Student: The site on this target, a PadR N-terminal domain-containing transcription regulator from Actinomycetes, has a tryptophan in a loop beside a helix. The binder is a nanobody, and both chains are numbered sequentially, without an antibody scheme.

Target: MAANANGPKGTPQTVAVLRALLDSSTGEMYGTEICAAAGLASGTIHPILARLEGLGWLDSRWEDINPQERGRPRRRYYSLSTQGAESARVLVEQADERRARLQAMRPGLAGGAI

Starting nanobody: DVQLQASGGGSVQAGGSLRLSCVASQNIDSFGAIGWYRQVPGSQRERVALIVLDNIVYAGSVEGRFTISRDNAKNSIYLQMNNLKPEDSAVYYCRAIRYRSYWGQGTQVTVSS

Predicted starting complex, target first:
Amino acid sequence: MAANANGPKGTPQTVAVLRALLDSSTGEMYGTEICAAAGLASGTIHPILARLEGLGWLDSRWEDINPQERGRPRRRYYSLSTQGAESARVLVEQADERRARLQAMRPGLAGGAI
Amino acid sequence: DVQLQASGGGSVQAGGSLRLSCVASQNIDSFGAIGWYRQVPGSQRERVALIVLDNIVYAGSVEGRFTISRDNAKNSIYLQMNNLKPEDSAVYYCRAIRYRSYWGQGTQVTVSS
């Protein structure tokens, strides 16, 4: 099965992770924060983060702590690289545009919140 | 180190067609974003068509007239430009994005009335 290379995927889950990072007030987030902001489980976000980092869209750093002294693992913080932020905005804006177009195609009385 | 070679520009009358090509020195599947930008003298480069992950995004001004495509076996992307207008006249650049942005040298498109 040497020829079945998957290109990168812009799934709704990937868009949710990118939106969370774009909206981050501090500019960086660790895994638990990303899960909460994206509404996704840890098992879903970690493959996404690894793929995005491999594409150069994320930078990451480890906390500068000694885990044995703190009694916990080091946290890995993620941030969008300059190039990743630009690409993420393009993808998120397209997703928002599609949603707005679909909502406009259903202009019924229930189009608002109620 | 990534090199991009853009070609296919030229002069055409309004309503005509051109096809741009860009050949990359590496496998284009390794880029999270790859596509075409254009620049008119005195303006910033503007996005024309971009493949972002597995999604295609077009500028509104070219939607329906331009088609971006890729050929992984040839490490190439293409821009088919139909129904060309004088306002499409520009230098067209291919761009590939990974850890940094890589740009081709550009190819001139001139559309006369």

How do they meet?

Tutor: Every structure and binding change here comes from computation, with nothing measured at the bench. The tryptophan is target W57, and the nanobody's CDR2 residues V52 and L53 rest against it and target L91. CDR2 also meets the target's P8 to G10 loop and helix residues V90 and Q94, while CDR3 reaches target G56, Q83 and E86.

Student: With the start as the running best, how does the candidate G32S+Y99L fare?

Tutor: It is expected to be a much weaker binder. Binder G32 in CDR1 only grazes target L55 and W57, while binder Y99 in CDR3 lies against target G56. The variant has no reliable pose. Serine may crowd a tight spot, or leucine may cover the loop poorly.

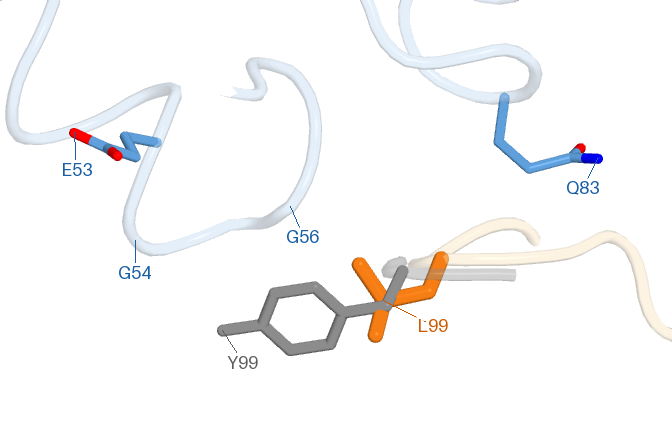
Y99L near target E53, G54, G56 and Q83, with the old side chain gray, the new one orange and the target's residues blue. These views use one predicted model apiece and draw its polar contacts as dashes; a bond that most other predictions lack is treated as absent in the text.

Student: What about V57K+I97H?

Tutor: This too is expected to be a far weaker binder. Binder V57 sits against target V90 and Q94, and binder I97 against target Q83. Both substitutions put polar groups where branched hydrocarbon makes contact, which could explain why no dependable pose emerges.

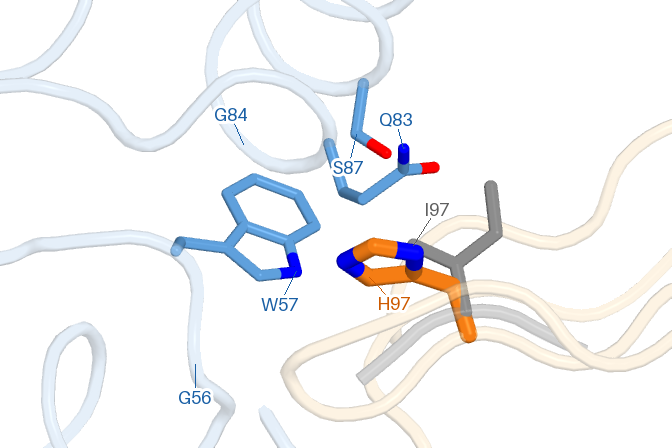
I97H overlaid on the earlier pose, near target W57, Q83 and S87.

Student: And L53I+S101L?

Tutor: Expect a much weaker binder, with no settled placement. Binder L53 nestles among target P8, K9, G10, W57 and L91. Isoleucine is equally greasy but branches closer to the backbone, so it may fit badly. Binder S101 only brushes target Q83, though the bulkier leucine there could also be responsible.

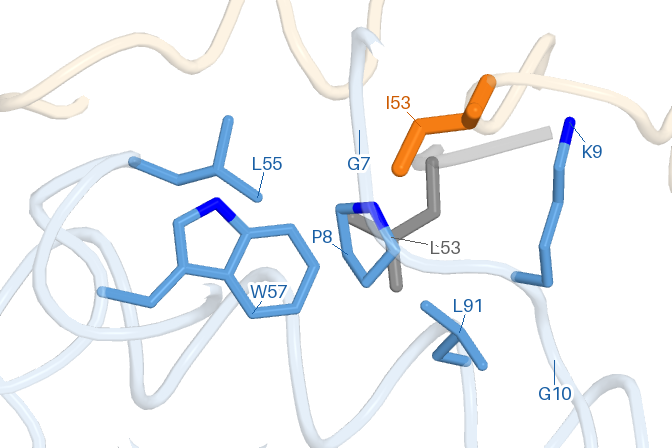
L53I among target P8, K9, G10, W57 and L91.

Student: How does D54I+R95Q do?

Tutor: It is expected to bind far more weakly. Binder D54 lies against target K9 and hydrogen-bonds to the backbone of target P8 and G10. Binder R95 forms a salt bridge with target E86 and a hydrogen bond with target Q83. Removing both charges plausibly loosens two separate parts of the interface, and the pose becomes uncertain.

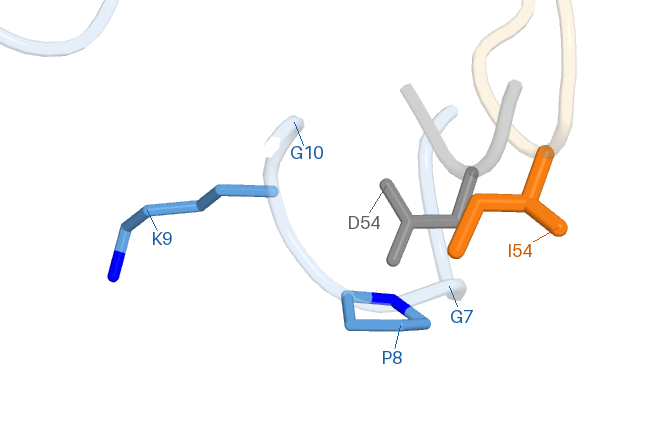
D54I beside the target loop from G7 to G10.

Student: What happens with S30T+R98M?

Tutor: This candidate is expected to be a stronger binder, and it becomes the running best. Binder T30 in CDR1 skims target L55, just as serine does. In CDR3, arginine at 98 lightly touches target L55, G56 and Q83, and methionine extends that light contact to target G54 and W57. An uncharged, flexible chain may suit this largely nonpolar patch.

Elsewhere, binder L53 gains a backbone-to-backbone hydrogen bond with target G10, and binder D54 a salt bridge with target K9. The benefit may be partly indirect, and neither substitution can take sole credit.

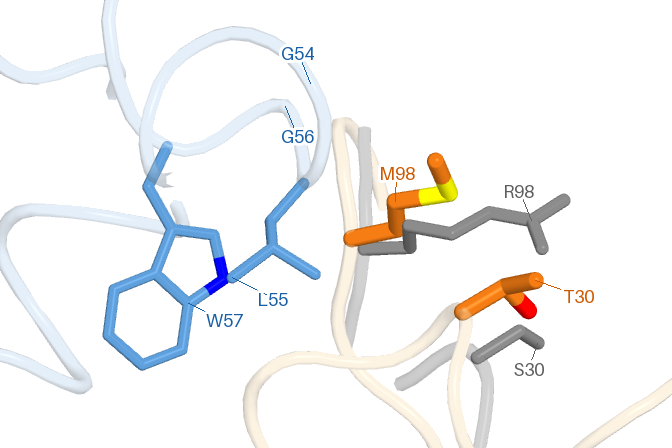
R98M and S30T with target G54, L55, G56 and W57.

Student: Building on that, what does I56E+I97V give?

Tutor: A much weaker binder is expected, without a trustworthy pose. Binder I56 leans on target A3, and its backbone hydrogen-bonds to target Q94. Glutamate brings charge to that nonpolar contact, while valine shortens the side chain resting on target Q83. Either might matter.

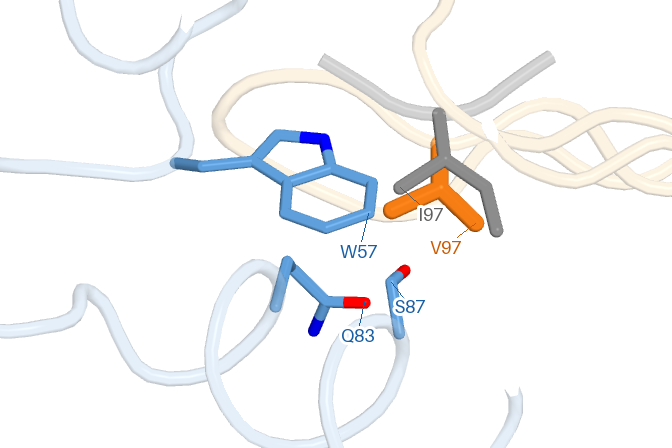
I97V near target W57, Q83 and S87.

Student: And G32Y+D54W?

Tutor: It is expected to be a far weaker binder, and its placement is unresolved. One large ring replaces the binder glycine near target L55 and W57. Another replaces the aspartate paired with target K9. Crowding and the lost charge are both reasonable suspects.

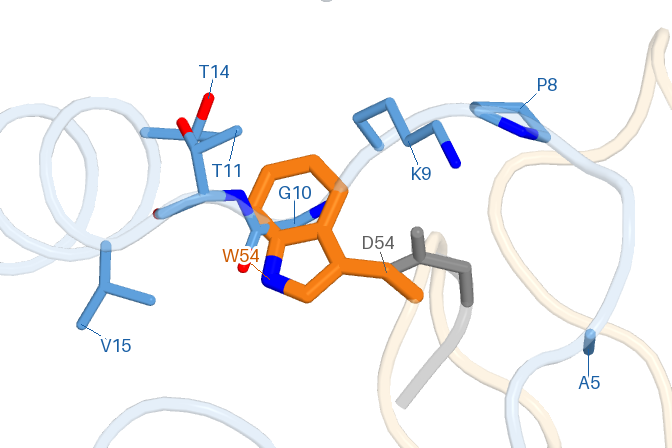
D54W overlaid on the earlier pose, near target P8, K9, G10 and T14.

Student: Where does I56G+Y58L land?

Tutor: Far behind the running best: it is expected to be a much weaker binder, with no convincing pose. Glycine removes the side chain that meets target A3 and makes CDR2 more flexible. Binder Y58 has no consistent target contact, so any effect there may come through the nanobody's own structure.

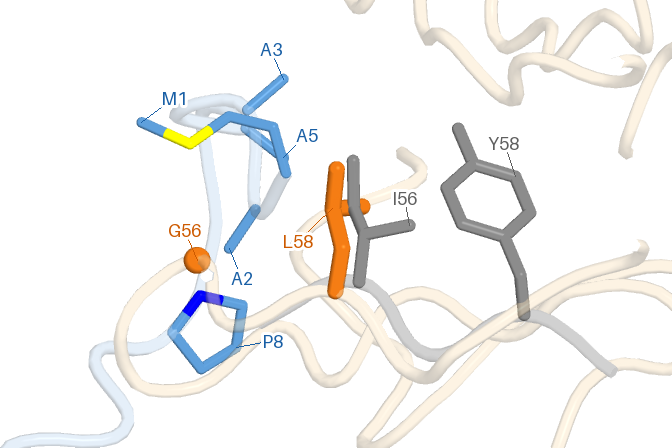
I56G and Y58L overlaid on the earlier pose, near target A3, A5 and P8.

Student: What about Y58T+I97V?

Tutor: Again, a far weaker binder is expected, and no firm pose forms. Of the two original residues, only binder I97 steadily touches the target, at Q83. Valine may be too short, which fits both candidates carrying it. Yet both also change CDR2, so valine is not isolated as the cause.

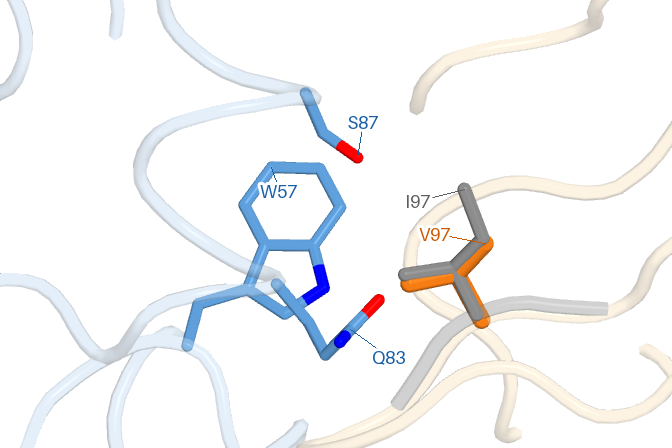
I97V overlaid on the earlier pose, with target W57, Q83 and S87.

Student: How does N55H+R100S compare?

Tutor: It is expected to be a much weaker binder. In the running best, binder N55 hydrogen-bonds to the backbone of target G10 and lies against target L91. Histidine keeps both contacts, presses on G10 and adds a hydrogen bond to target R98. Binder position 100 grazes target Q83 before and after.

But the pose shifts. Binder L53 loses its backbone bond to target G10, binder D54 its salt bridge to target K9, and binder S101 the hydrogen bond it makes to target Q83 in the running best. A new local bond can come with greater losses around it.

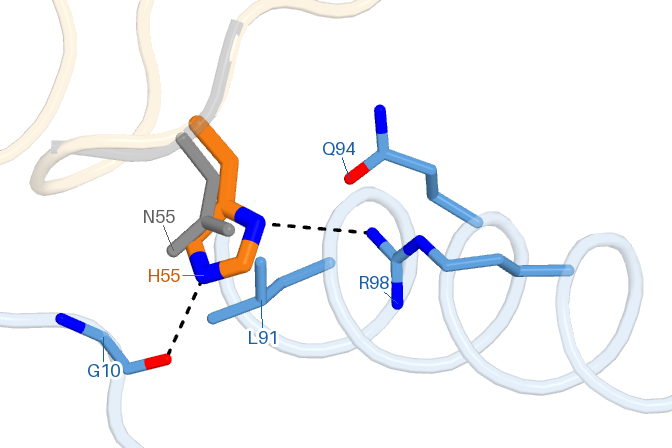
N55H among target G10, L91, Q94 and R98.

Student: And D54V+S101N?

Tutor: This pair is expected to make a far weaker binder, lacking a reliable pose. Valine cannot replace the charge pairing of binder D54 with target K9. Asparagine can still form hydrogen bonds, but it is larger than binder S101 and may not meet target Q83 at the same angle.

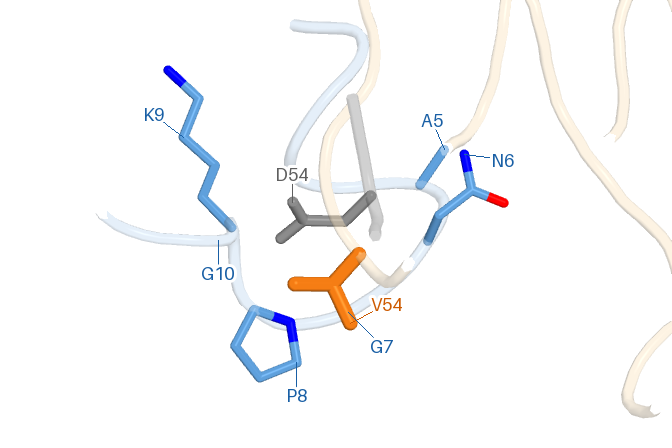
D54V beside target G7, P8, K9 and G10.

Student: What comes of D54G+I97L?

Tutor: Expect a much weaker binder, whose position on the target is unclear. Glycine leaves no side chain to meet target K9 and may loosen the backbone that bonds to target P8. Leucine reshapes the contact with target Q83, though that looks like the milder change.

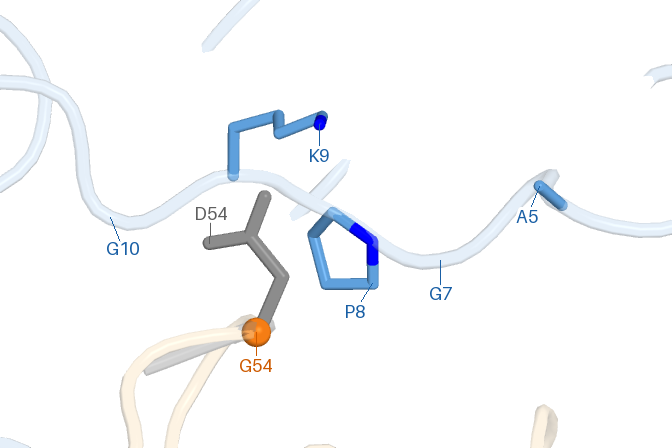
D54G beside target P8, K9 and G10.

Student: How about N55E+M98L?

Tutor: It is expected to bind much more weakly, with no dependable pose. Unlike binder N55, glutamate has no side-chain hydrogen bond donor to offer target G10, and it puts charge beside target L91. Leucine is also less pliable than binder M98 along the target's G54 to W57 stretch, so blame could fall on either.

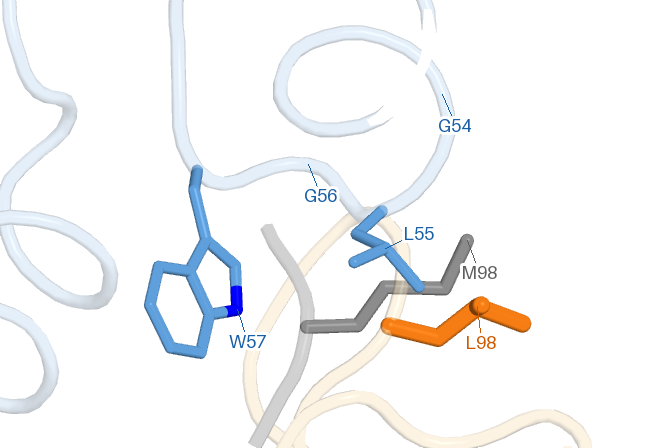
M98L along target G54, L55, G56 and W57.

Student: And N55R+R100E?

Tutor: A far weaker binder is expected here too, and the pose is undetermined. Arginine may be too long for the space binder N55 occupies between target G10 and L91, and could be repelled by target R98. Glutamate reverses the charge at binder position 100, which has only slight contact with target Q83.

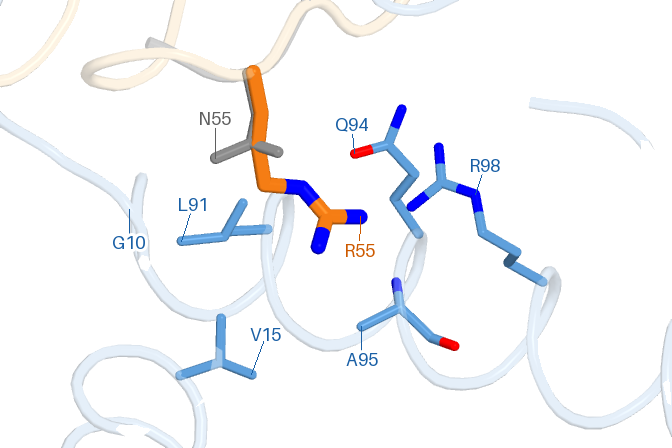
N55R overlaid on the earlier pose, near target G10, L91, Q94 and R98.

Student: What does D29S+D54T do?

Tutor: The candidate is expected to be a much weaker binder, with no clear placement. Binder D29 in CDR1 skims target N6, G7 and P8, so both substitutions remove negative charge near the segment carrying target K9. Threonine is polar but cannot form the salt bridge of binder D54, which may be the problem.

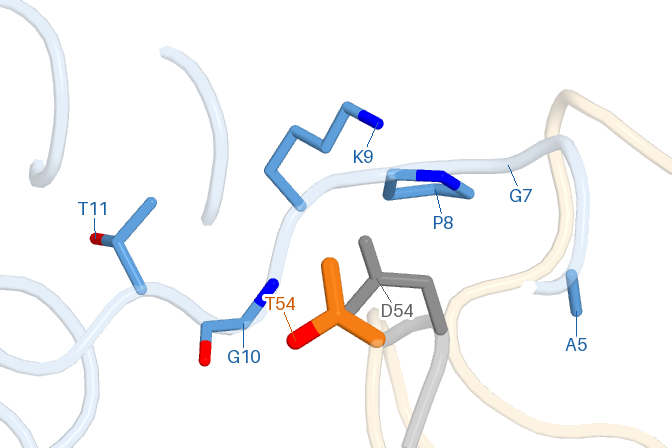
D54T overlaid on the earlier pose, near target P8, K9, G10 and T11.

Student: How does I97L+Y99K fare?

Tutor: It is expected to be a comparable binder, so the running best stays. Binder L97 rests on target E86, where isoleucine rests on target Q83. Binder Y99 only brushes target L55, G56 and Q83 in the running best, whereas lysine settles against G56. Binder S101 loses its hydrogen bond to target Q83, so gains and losses may cancel. Since leucine is tolerated here, D54G looks the likelier cause of the drop with D54G+I97L.

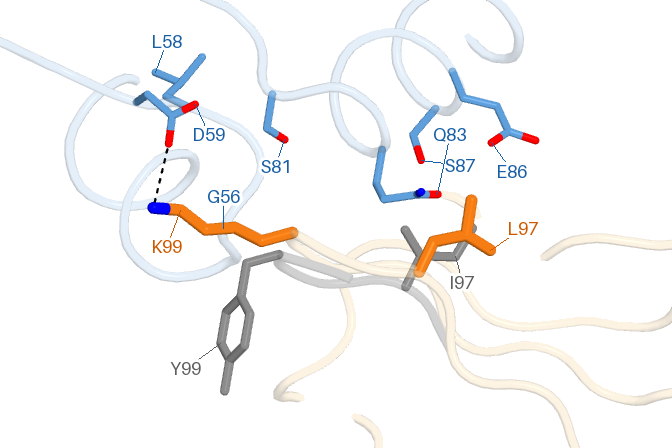
Y99K and I97L with target G56, Q83, E86 and S87.

Student: And I56T+Y99R?

Tutor: This one is expected to be a stronger binder and becomes the running best. Replacing the lightly touching tyrosine, binder R99 lies against target G56 and forms a backbone-to-backbone hydrogen bond with target L55. That bond does not use arginine's charge, so the long, flexible side chain may simply let the backbones approach.

Binder T56 gives up isoleucine's contact with target A3 and the backbone bond to target Q94, now only grazing Q94. Binder V52 also stops packing against target S87. The visible gain is at position 99, but the two substitutions are not tested separately.

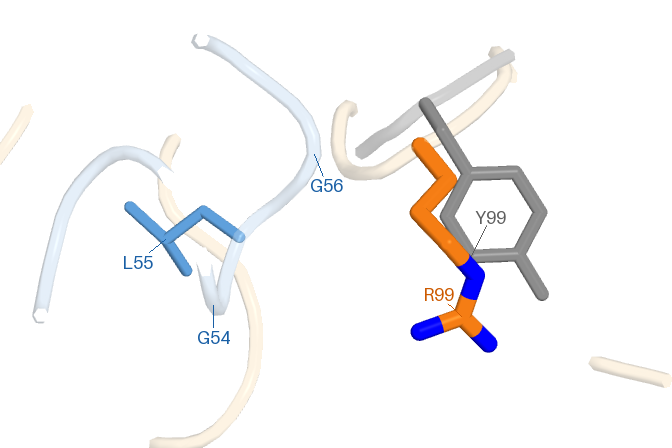
Y99R beside target G54, L55 and G56.

Student: Which design is best overall?

Tutor: The one carrying S30T+I56T+R98M+Y99R. It is expected to be a much stronger binder than the start, although its predicted interface earns only moderate confidence.

Final nanobody: DVQLQASGGGSVQAGGSLRLSCVASQNIDTFGAIGWYRQVPGSQRERVALIVLDNTVYAGSVEGRFTISRDNAKNSIYLQMNNLKPEDSAVYYCRAIMRRSYWGQGTQVTVSS

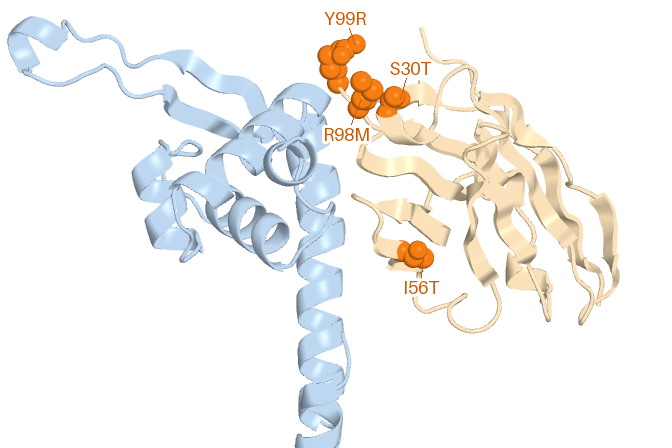
The whole final complex, with the target pale blue, the binder pale orange and side chains that differ from the start as orange spheres.

Student: So what does this target want from a binder?

Tutor: The predictions favor a nonpolar center, with binder A33, V52 and L53 on target W57, V52 and L53 also on target L91, and binder V57 on target V90. Beside it, they favor the short, polar D54 and N55 against target K9 and G10. Every candidate replacing either is expected to bind far more weakly, although each carries a second substitution, and D54 retains packing rather than its salt bridge in the final model.

Along the helix, they favor complementary charges, with binder R95 facing target E86 and framework E63 facing target R101. Binder I97 and the small, hydrogen-bonding S101 meet target Q83, and leucine at 97 is tolerated alongside K99. At the tryptophan loop, they favor the long, flexible M98 and R99, whose backbones bond to target W57 and L55 respectively.

With the caution that every substitution comes in a pair, the predictions argue against enlarging binder G32, reshaping L53, removing the charge at 54 or 95, shortening I97, or putting charge at 55, 56 or 57.